# Reading a nanobody interface with the LexA repressor

Target, LexA repressor from Bacillota (possibly one domain of it): MADNKSKQIFADNLRYYMNKNGKNGTNIIDDLNIKNSTFYNWLSAETYPRIDKIELLADYFGITKADLVEDKTETNKKSTGKEPVDLDKALSEEGMAMFDGQPLSEEYKRALLAMLNTMKDNGK

Starting nanobody (VHH): EVQLVESGGGVVQPGGSLRLSCAASGFISRIFTVYWYRQAAGIERELIASITDSGSTFYVDSVKGRFTISRDNSENTMYLQMNSLRAEDTGLYYCAADIYDSDTDYYYLYWGQGTLVTVSS

Modelled complex:
């Protein structure tokens, strides 16, 4: 069962995306065929939706499940070193990586990837 | 029967202020979210502000810092304080609210009739 903080995070995120998309509760209930009282219990942070409902809402807003379930204030925190970063993705052409507050150029991203691959081959 | 009635609209010069009120009448169990919408001529009605029963607020960027939504739960009355009004704020202003009905265990969306705000020099 979700704790009260998780319920409040979901309710806050749900309300944010409703407002961003100009949707009121009736719009979403009708569009997604959600039981009225169930929806308002999510908004009041009294209950937490099952994963299928989280997926349904994410698809409706064109966002990810993470956008609904993760604390947005914690995603703004500076990294303190507890979550791993996948450097393959961060240094890819699609990735955004920064050093000293500035985005890395594609040339630098390629050079760093080449160096990391050299270290891996040497058993590091 | 539950009804929402807006008041406080009128004609005001640019830079002026208006305070809109929305009074809920009838048998009111619980008002969850209160919304203010605005409709300019030829444009669909747009959400501009909302406030939940816990006091959490939302504003669109075009009104943030100028408009303040509030509610008095003991009087079932909701307000929109509009400051620093501009010509583009001219339009029909609607209140709306999600109101709980304990007999059906259902939240119904109610709308007011609208109050006209005209900002002209």
């Amino acid at each position: 069962m979700a704790d009260n903080k998780s319920k409040q995070i979901f309710a806050d995120n749900l309300r944010y995306y409703m407002n961003k998309n100009g949707k009121n509760g009736t719009n979403i209930i009708d569009d997604l065929n959600i039981k009225n009282s169930t929806f308002y219990n999510w908004l009041s942070a009294e209950t937490y939706p099952r994963i299928d409902k989280i997926e349904l809402l994410a698809d409706y807003f064109g966002i990810t499940k993470a956008d609904l379930v993760e604390d947005k204030t914690e995603t703004n925190k500076k990294s303190t070193g507890k979550e791993p970063v996948d450097l393959d993705k961060a240094l890819s052409e699609e990735g955004m990586a920064m050093f000293d507050g500035q985005p890395l150029s594609e040339e630098y991203k390629r050079a760093l990837l080449a160096m990391l691959n050299t270290m891996k081959d040497n058993g590091k | 029967e539950v009804q929402l009635v807006e008041s406080g609209g009128g004609v005001v010069q640019p830079g002026g202020s208006l305070r809109l009120s929305c009074a809920a009448s009838g048998f009111i169990s619980r008002i969850f979210t209160v919304y203010w919408y605005r409709q300019a001529a030829g444009i669909e009605r747009e959400l501009i502000a909302s406030i939940t029963d816990s006091g959490s607020t939302f504003y669109v960027d075009s009104v943030k810092g100028r408009f303040t939504i509030s509610r008095d739960n003991s009087e079932n009355t909701m307000y929109l304080q509009m400051n620093s009004l501009r010509a583009e704020d001219t339009g029909l202003y609607y209140c709306a609210a999600d109101i709980y009905d304990s007999d059906t265990d259902y939240y119904y969306l109610y709308w007011g009739q609208g109050t006209l705000v005209t900002v002209s020099s």

The site on the target is mostly helical, running from R15, Y16, M18 and N19 through a loop at G22, K23 and N24 to G25 and T26, and including N36, S37, Y40, L43 and S44. Initially, the binder's CDR2 meets target R15 and N19, while its framework touches N19 and N24. CDR1 reaches target N24, Y40, L43 and S44, and CDR3 covers T26, N36 and Y40.

All structures and outcomes here are computed predictions, not laboratory measurements. Numbering is sequential along each chain and follows no antibody scheme. Each variant makes one binder substitution in the reference, the best design so far.

## 1. Y107K

Problem: What happens when lysine replaces the CDR3 tyrosine at 107?

Solution: Y107K is predicted to be strongly deleterious. Binder Y107 rests against target Y40 and hydrogen-bonds through its backbone to target N36. With lysine, the nanobody has no reliable modelled placement, suggesting that a flexible, charged chain cannot stand in for the ring.

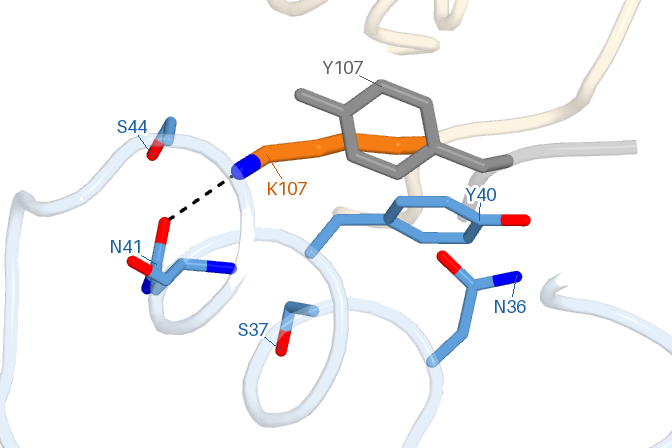
Y107K is shown near target N36, Y40 and S44, with the old side chain gray, the new one orange and target residues blue. Only one of the repeated predictions is pictured each time, with dashes for its possible hydrogen bonds; the text follows the consensus of the predictions, so the two can differ.

## 2. F58L

Problem: How does leucine compare with phenylalanine at 58 in CDR2?

Solution: F58L brings a large predicted gain and becomes the reference. Binder F58 touches only target N19, whereas L58 lies against R15, Y16 and N19. The backbone of binder Y59 also gains a hydrogen bond to target N19. The smaller, branched side chain may let this stretch settle closer to the helix.

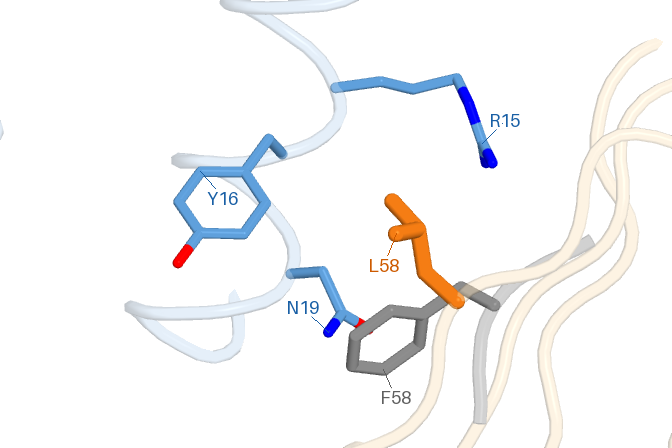
F58L is shown with target R15, Y16 and N19.

## 3. D98E

Problem: What does lengthening the CDR3 aspartate at 98 to glutamate do?

Solution: D98E is predicted to be neutral, so D98 stays. Both acids touch target Y40 and hydrogen-bond to it, and glutamate adds a bond to the backbone of target G25. The cost of ordering a longer side chain may cancel that addition.

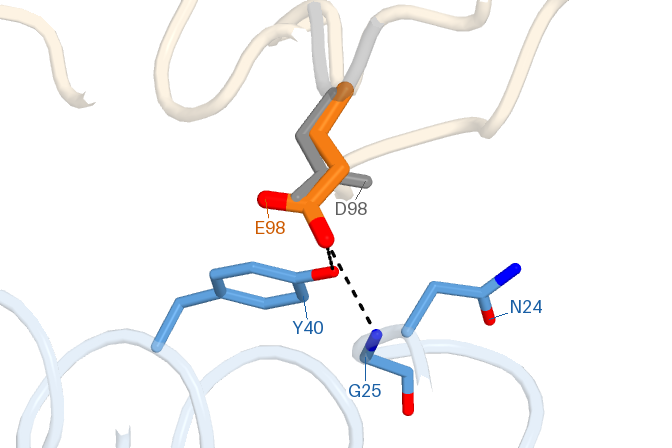
D98E appears beside target N24, G25 and Y40.

## 4. Y35R

Problem: How does arginine fare in place of the CDR1 tyrosine at 35?

Solution: Y35R is expected to reduce affinity sharply. Binder Y35 sits against target N24, but the arginine variant cannot be positioned on the target with confidence. This spot may need the shape of a flat, uncharged ring.

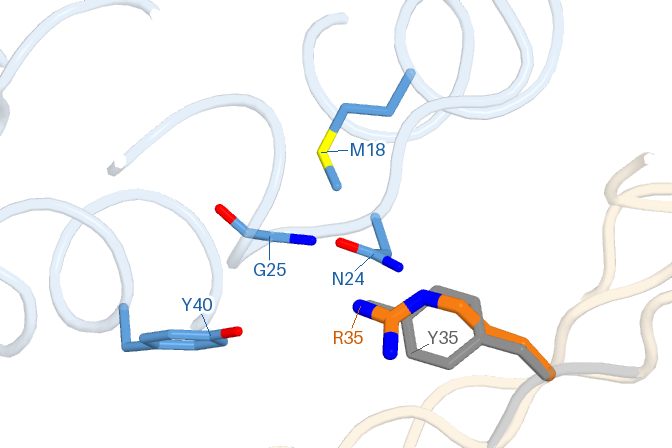
Y35R is laid onto the earlier design's pose, near target M18, N24, G25 and Y40.

## 5. Y107I

Problem: What if CDR3 position 107 takes a hydrophobic isoleucine?

Solution: The predicted loss from Y107I is large. No dependable binding arrangement emerges to replace the one in which tyrosine meets target N36 and Y40. Since lysine fares similarly, aromatic packing probably matters here more than hydrophobicity alone.

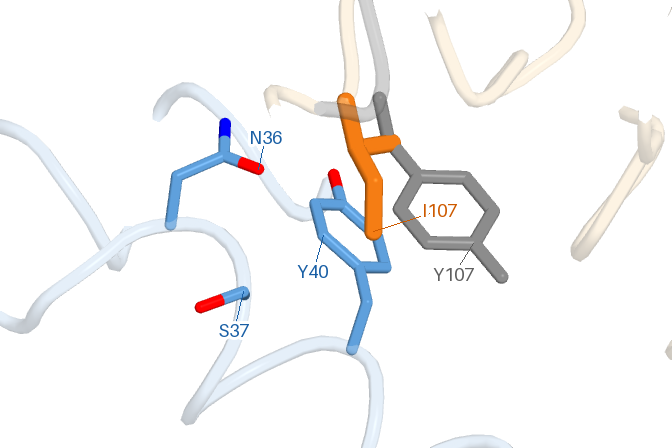
Y107I is drawn with target N36, S37 and Y40.

## 6. T57A

Problem: What follows from trimming the CDR2 threonine at 57 to alanine?

Solution: T57A is predicted to be beneficial, making F58L/T57A the reference. Both residues merely graze target R15, so their contacts do not explain the gain. An effect on the local shape of CDR2 is one possibility.

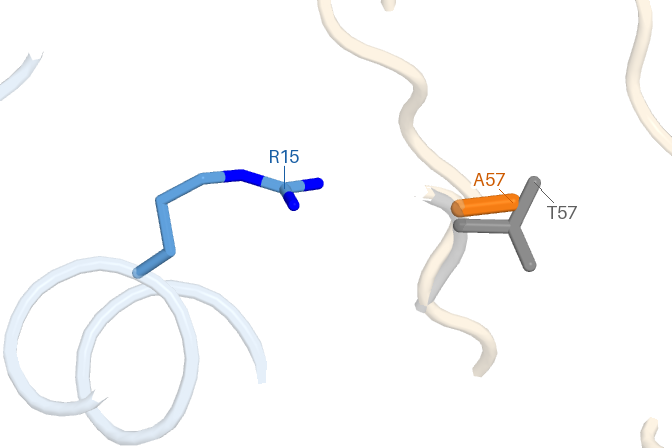
T57A is shown next to target R15.

## 7. Y35W

Problem: How does a larger aromatic, tryptophan, do at CDR1 position 35?

Solution: Y35W is far inferior by the score. In the current reference, binder Y35 touches target N24 and hydrogen-bonds to the backbone of G25. Tryptophan contacts target M18 and N24, and binder L47 picks up target N19, but the G25 bond disappears. Extra packing apparently cannot replace tyrosine's fit and hydroxyl group.

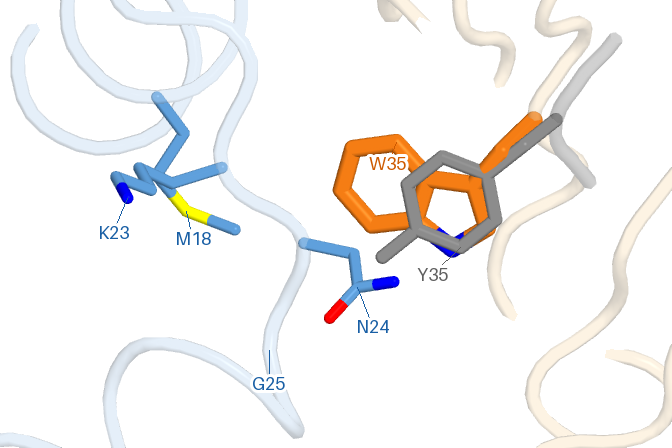
Y35W appears among target M18, K23, N24 and G25.

## 8. D98E

Problem: How does glutamate at CDR3 position 98 behave now that the binder carries A57?

Solution: D98E again makes no appreciable predicted difference and is not kept. As before, it preserves the packing and hydrogen bond with target Y40 and bonds to the backbone of target G25. An additional modelled hydrogen bond need not mean a better design.

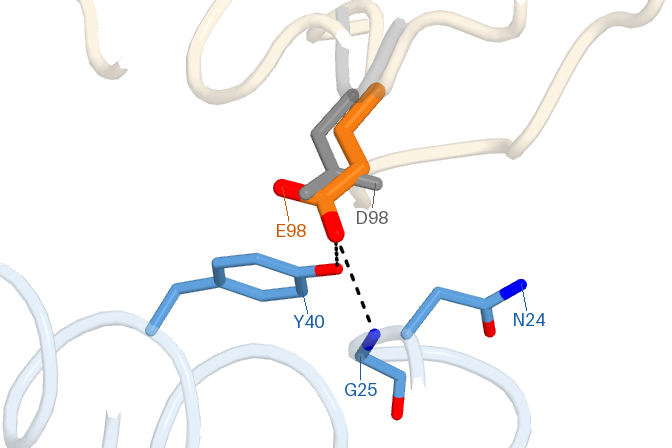
D98E is drawn with target N24, G25 and Y40.

## 9. Y35N

Problem: What does a small polar residue, asparagine, do at CDR1 position 35?

Solution: The Y35N variant is predicted to bind much more weakly. Asparagine makes no lasting target contact, giving up tyrosine's hold on N24 and G25. Binder Y37 and Y59 lose their hydrogen bonds to target N24 and N19, respectively, and binder L47 shifts from target G22 to N19. Tyrosine thus seems to position its neighbours too.

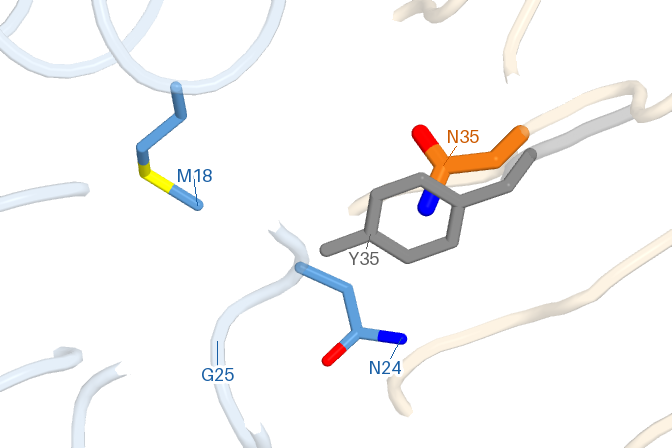
Y35N is shown near target M18, N24 and G25.

## 10. T52S

Problem: What is the effect of swapping the CDR2 threonine at 52 for serine?

Solution: T52S is about level with the reference by the score, and T52 stays. Either residue lies against target R15. Binder S50 and S56 lose their hydrogen bonds to that arginine, and the contacts leave it unclear why this carries no evident cost.

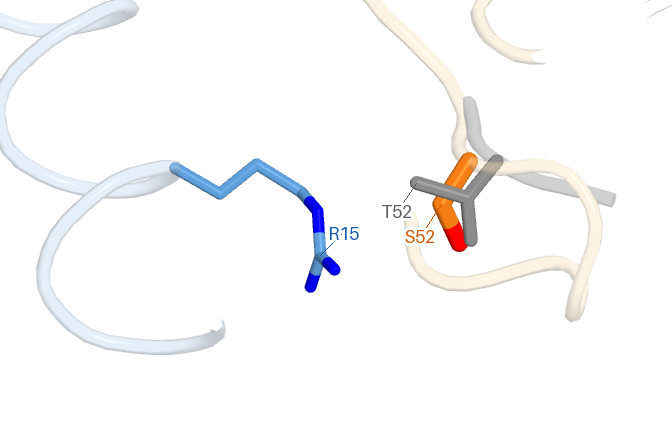
T52S appears beside target R15.

## 11. T52N

Problem: And what if the same CDR2 position takes asparagine?

Solution: T52N is expected to leave affinity essentially unchanged and is not carried forward. Asparagine leans on target R15, as threonine does. Position 52 appears to accept several small polar side chains.

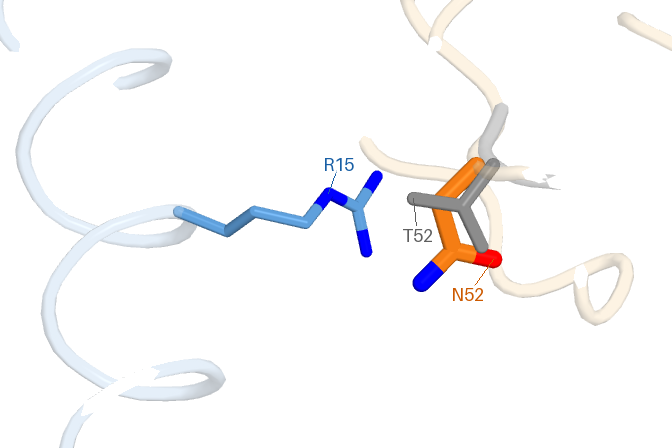
T52N is drawn with target R15.

## 12. S50Q

Problem: How does glutamine compare with the shorter serine at 50 in CDR2?

Solution: S50Q is a predicted loss. Binder S50 hydrogen-bonds to target R15, whereas Q50 bonds to N19, and the backbone bond from binder S56 to target R15 also goes. Because T52S sheds these bonds without penalty, glutamine's greater bulk may be part of the trouble.

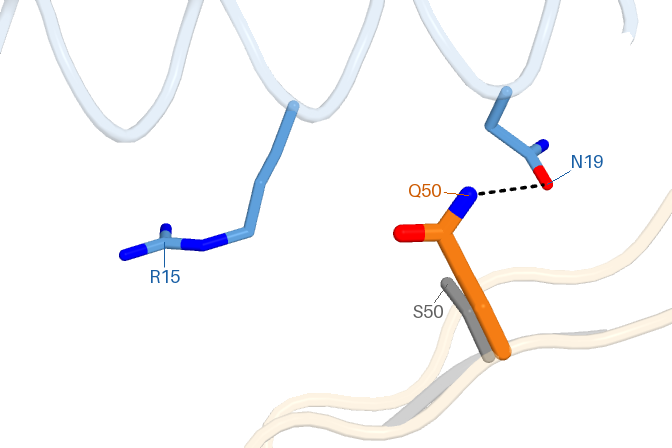
S50Q is shown with target R15 and N19.

## 13. A57E

Problem: What does a negatively charged glutamate do at CDR2 position 57?

Solution: A57E is predicted to be deleterious. An acid might seem a natural partner for target R15, but glutamate, like alanine, only brushes it. The contacts offer no explanation, although alanine's advantage over both threonine and glutamate suggests a preference for a small, nonpolar residue.

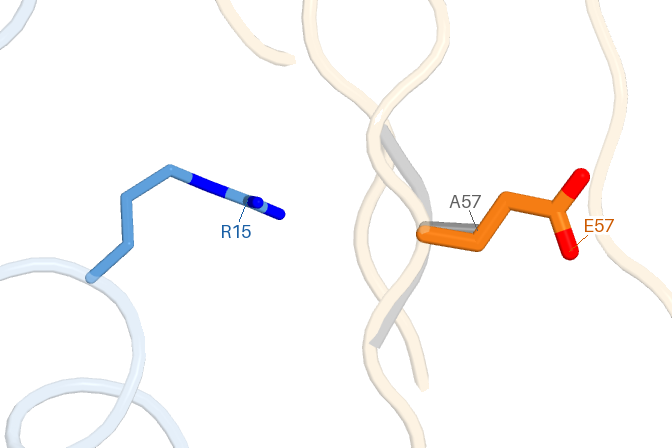
A57E appears near target R15.

## 14. S56Y

Problem: What happens when tyrosine replaces the CDR2 serine at 56?

Solution: S56Y is expected to reduce affinity. Binder S56 hydrogen-bonds to target R15 through both backbone and side chain, while tyrosine simply rests against it. A bulky ring may prevent the close polar fit that serine allows.

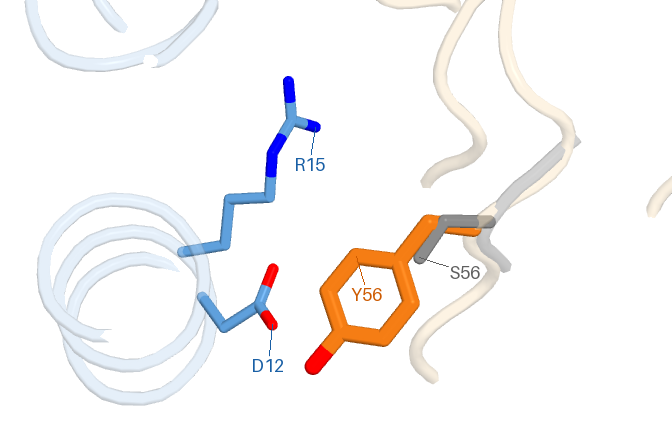
S56Y is drawn with target D12 and R15.

## 15. Y35G

Problem: What results from glycine, which has no side chain, at CDR1 position 35?

Solution: Y35G produces a large predicted loss. The ring that meets target N24 and the hydroxyl that reaches G25 are gone, and the binder's placement becomes uncertain. As with the other substitutions here, the likely cause is the loss of tyrosine's combined shape and hydrogen bonding.

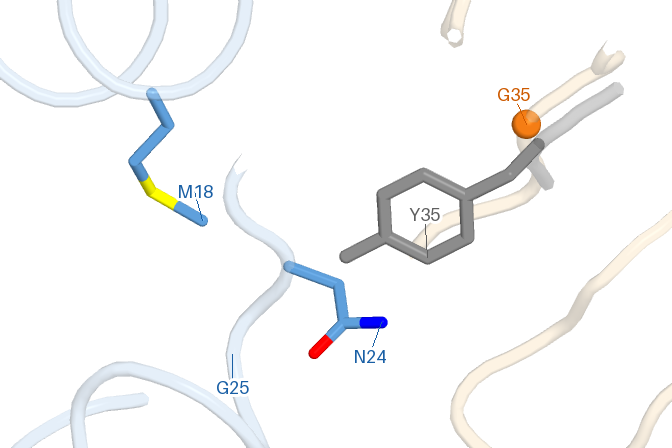
Y35G is shown near target M18, N24 and G25.

## What this target wants from a binder

The best design overall is F58L/T57A, which is far superior to the start by the score and has a confidently predicted interface.

Final sequence: EVQLVESGGGVVQPGGSLRLSCAASGFISRIFTVYWYRQAAGIERELIASITDSGSALYVDSVKGRFTISRDNSENTMYLQMNSLRAEDTGLYYCAADIYDSDTDYYYLYWGQGTLVTVSS

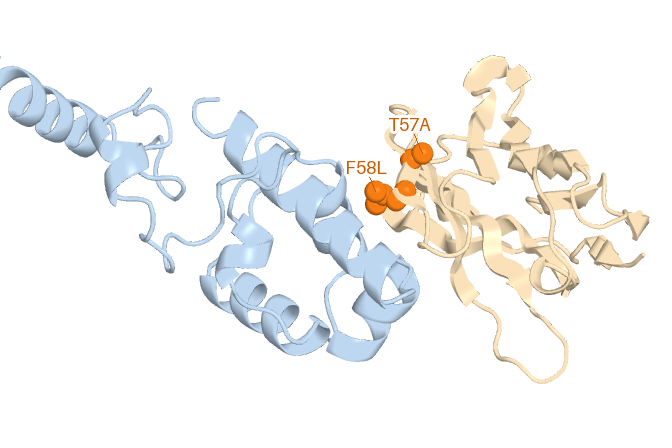
The whole final complex shows the target in pale blue and the binder in pale orange, with the F58L/T57A side chains as orange spheres.

The predictions favor tyrosine at two binder positions: Y35 against target N24 and G25, and Y107 against target Y40 and N36. Every replacement tried at either is strongly disfavored.

Along the target helix bearing R15 and N19, they favor a compact CDR2. That means leucine at 58, which accompanies a backbone bond from binder Y59, alanine at 57, and serine at 50 and 56. Binder position 52 accepts threonine, serine or asparagine, and either acid serves at 98 opposite target Y40.

Binder F32 covers target Y40, L43 and S44, while binder Y37, L47, Y106 and L109 meet target N24, G22, N36 and T26, respectively. These positions complete the modelled interface, but their preferences are untested.

The predictions argue against giving up Y35 or Y107, and against larger side chains at 50, 56, 57 and 58, even when a new contact or an opposite charge looks attractive.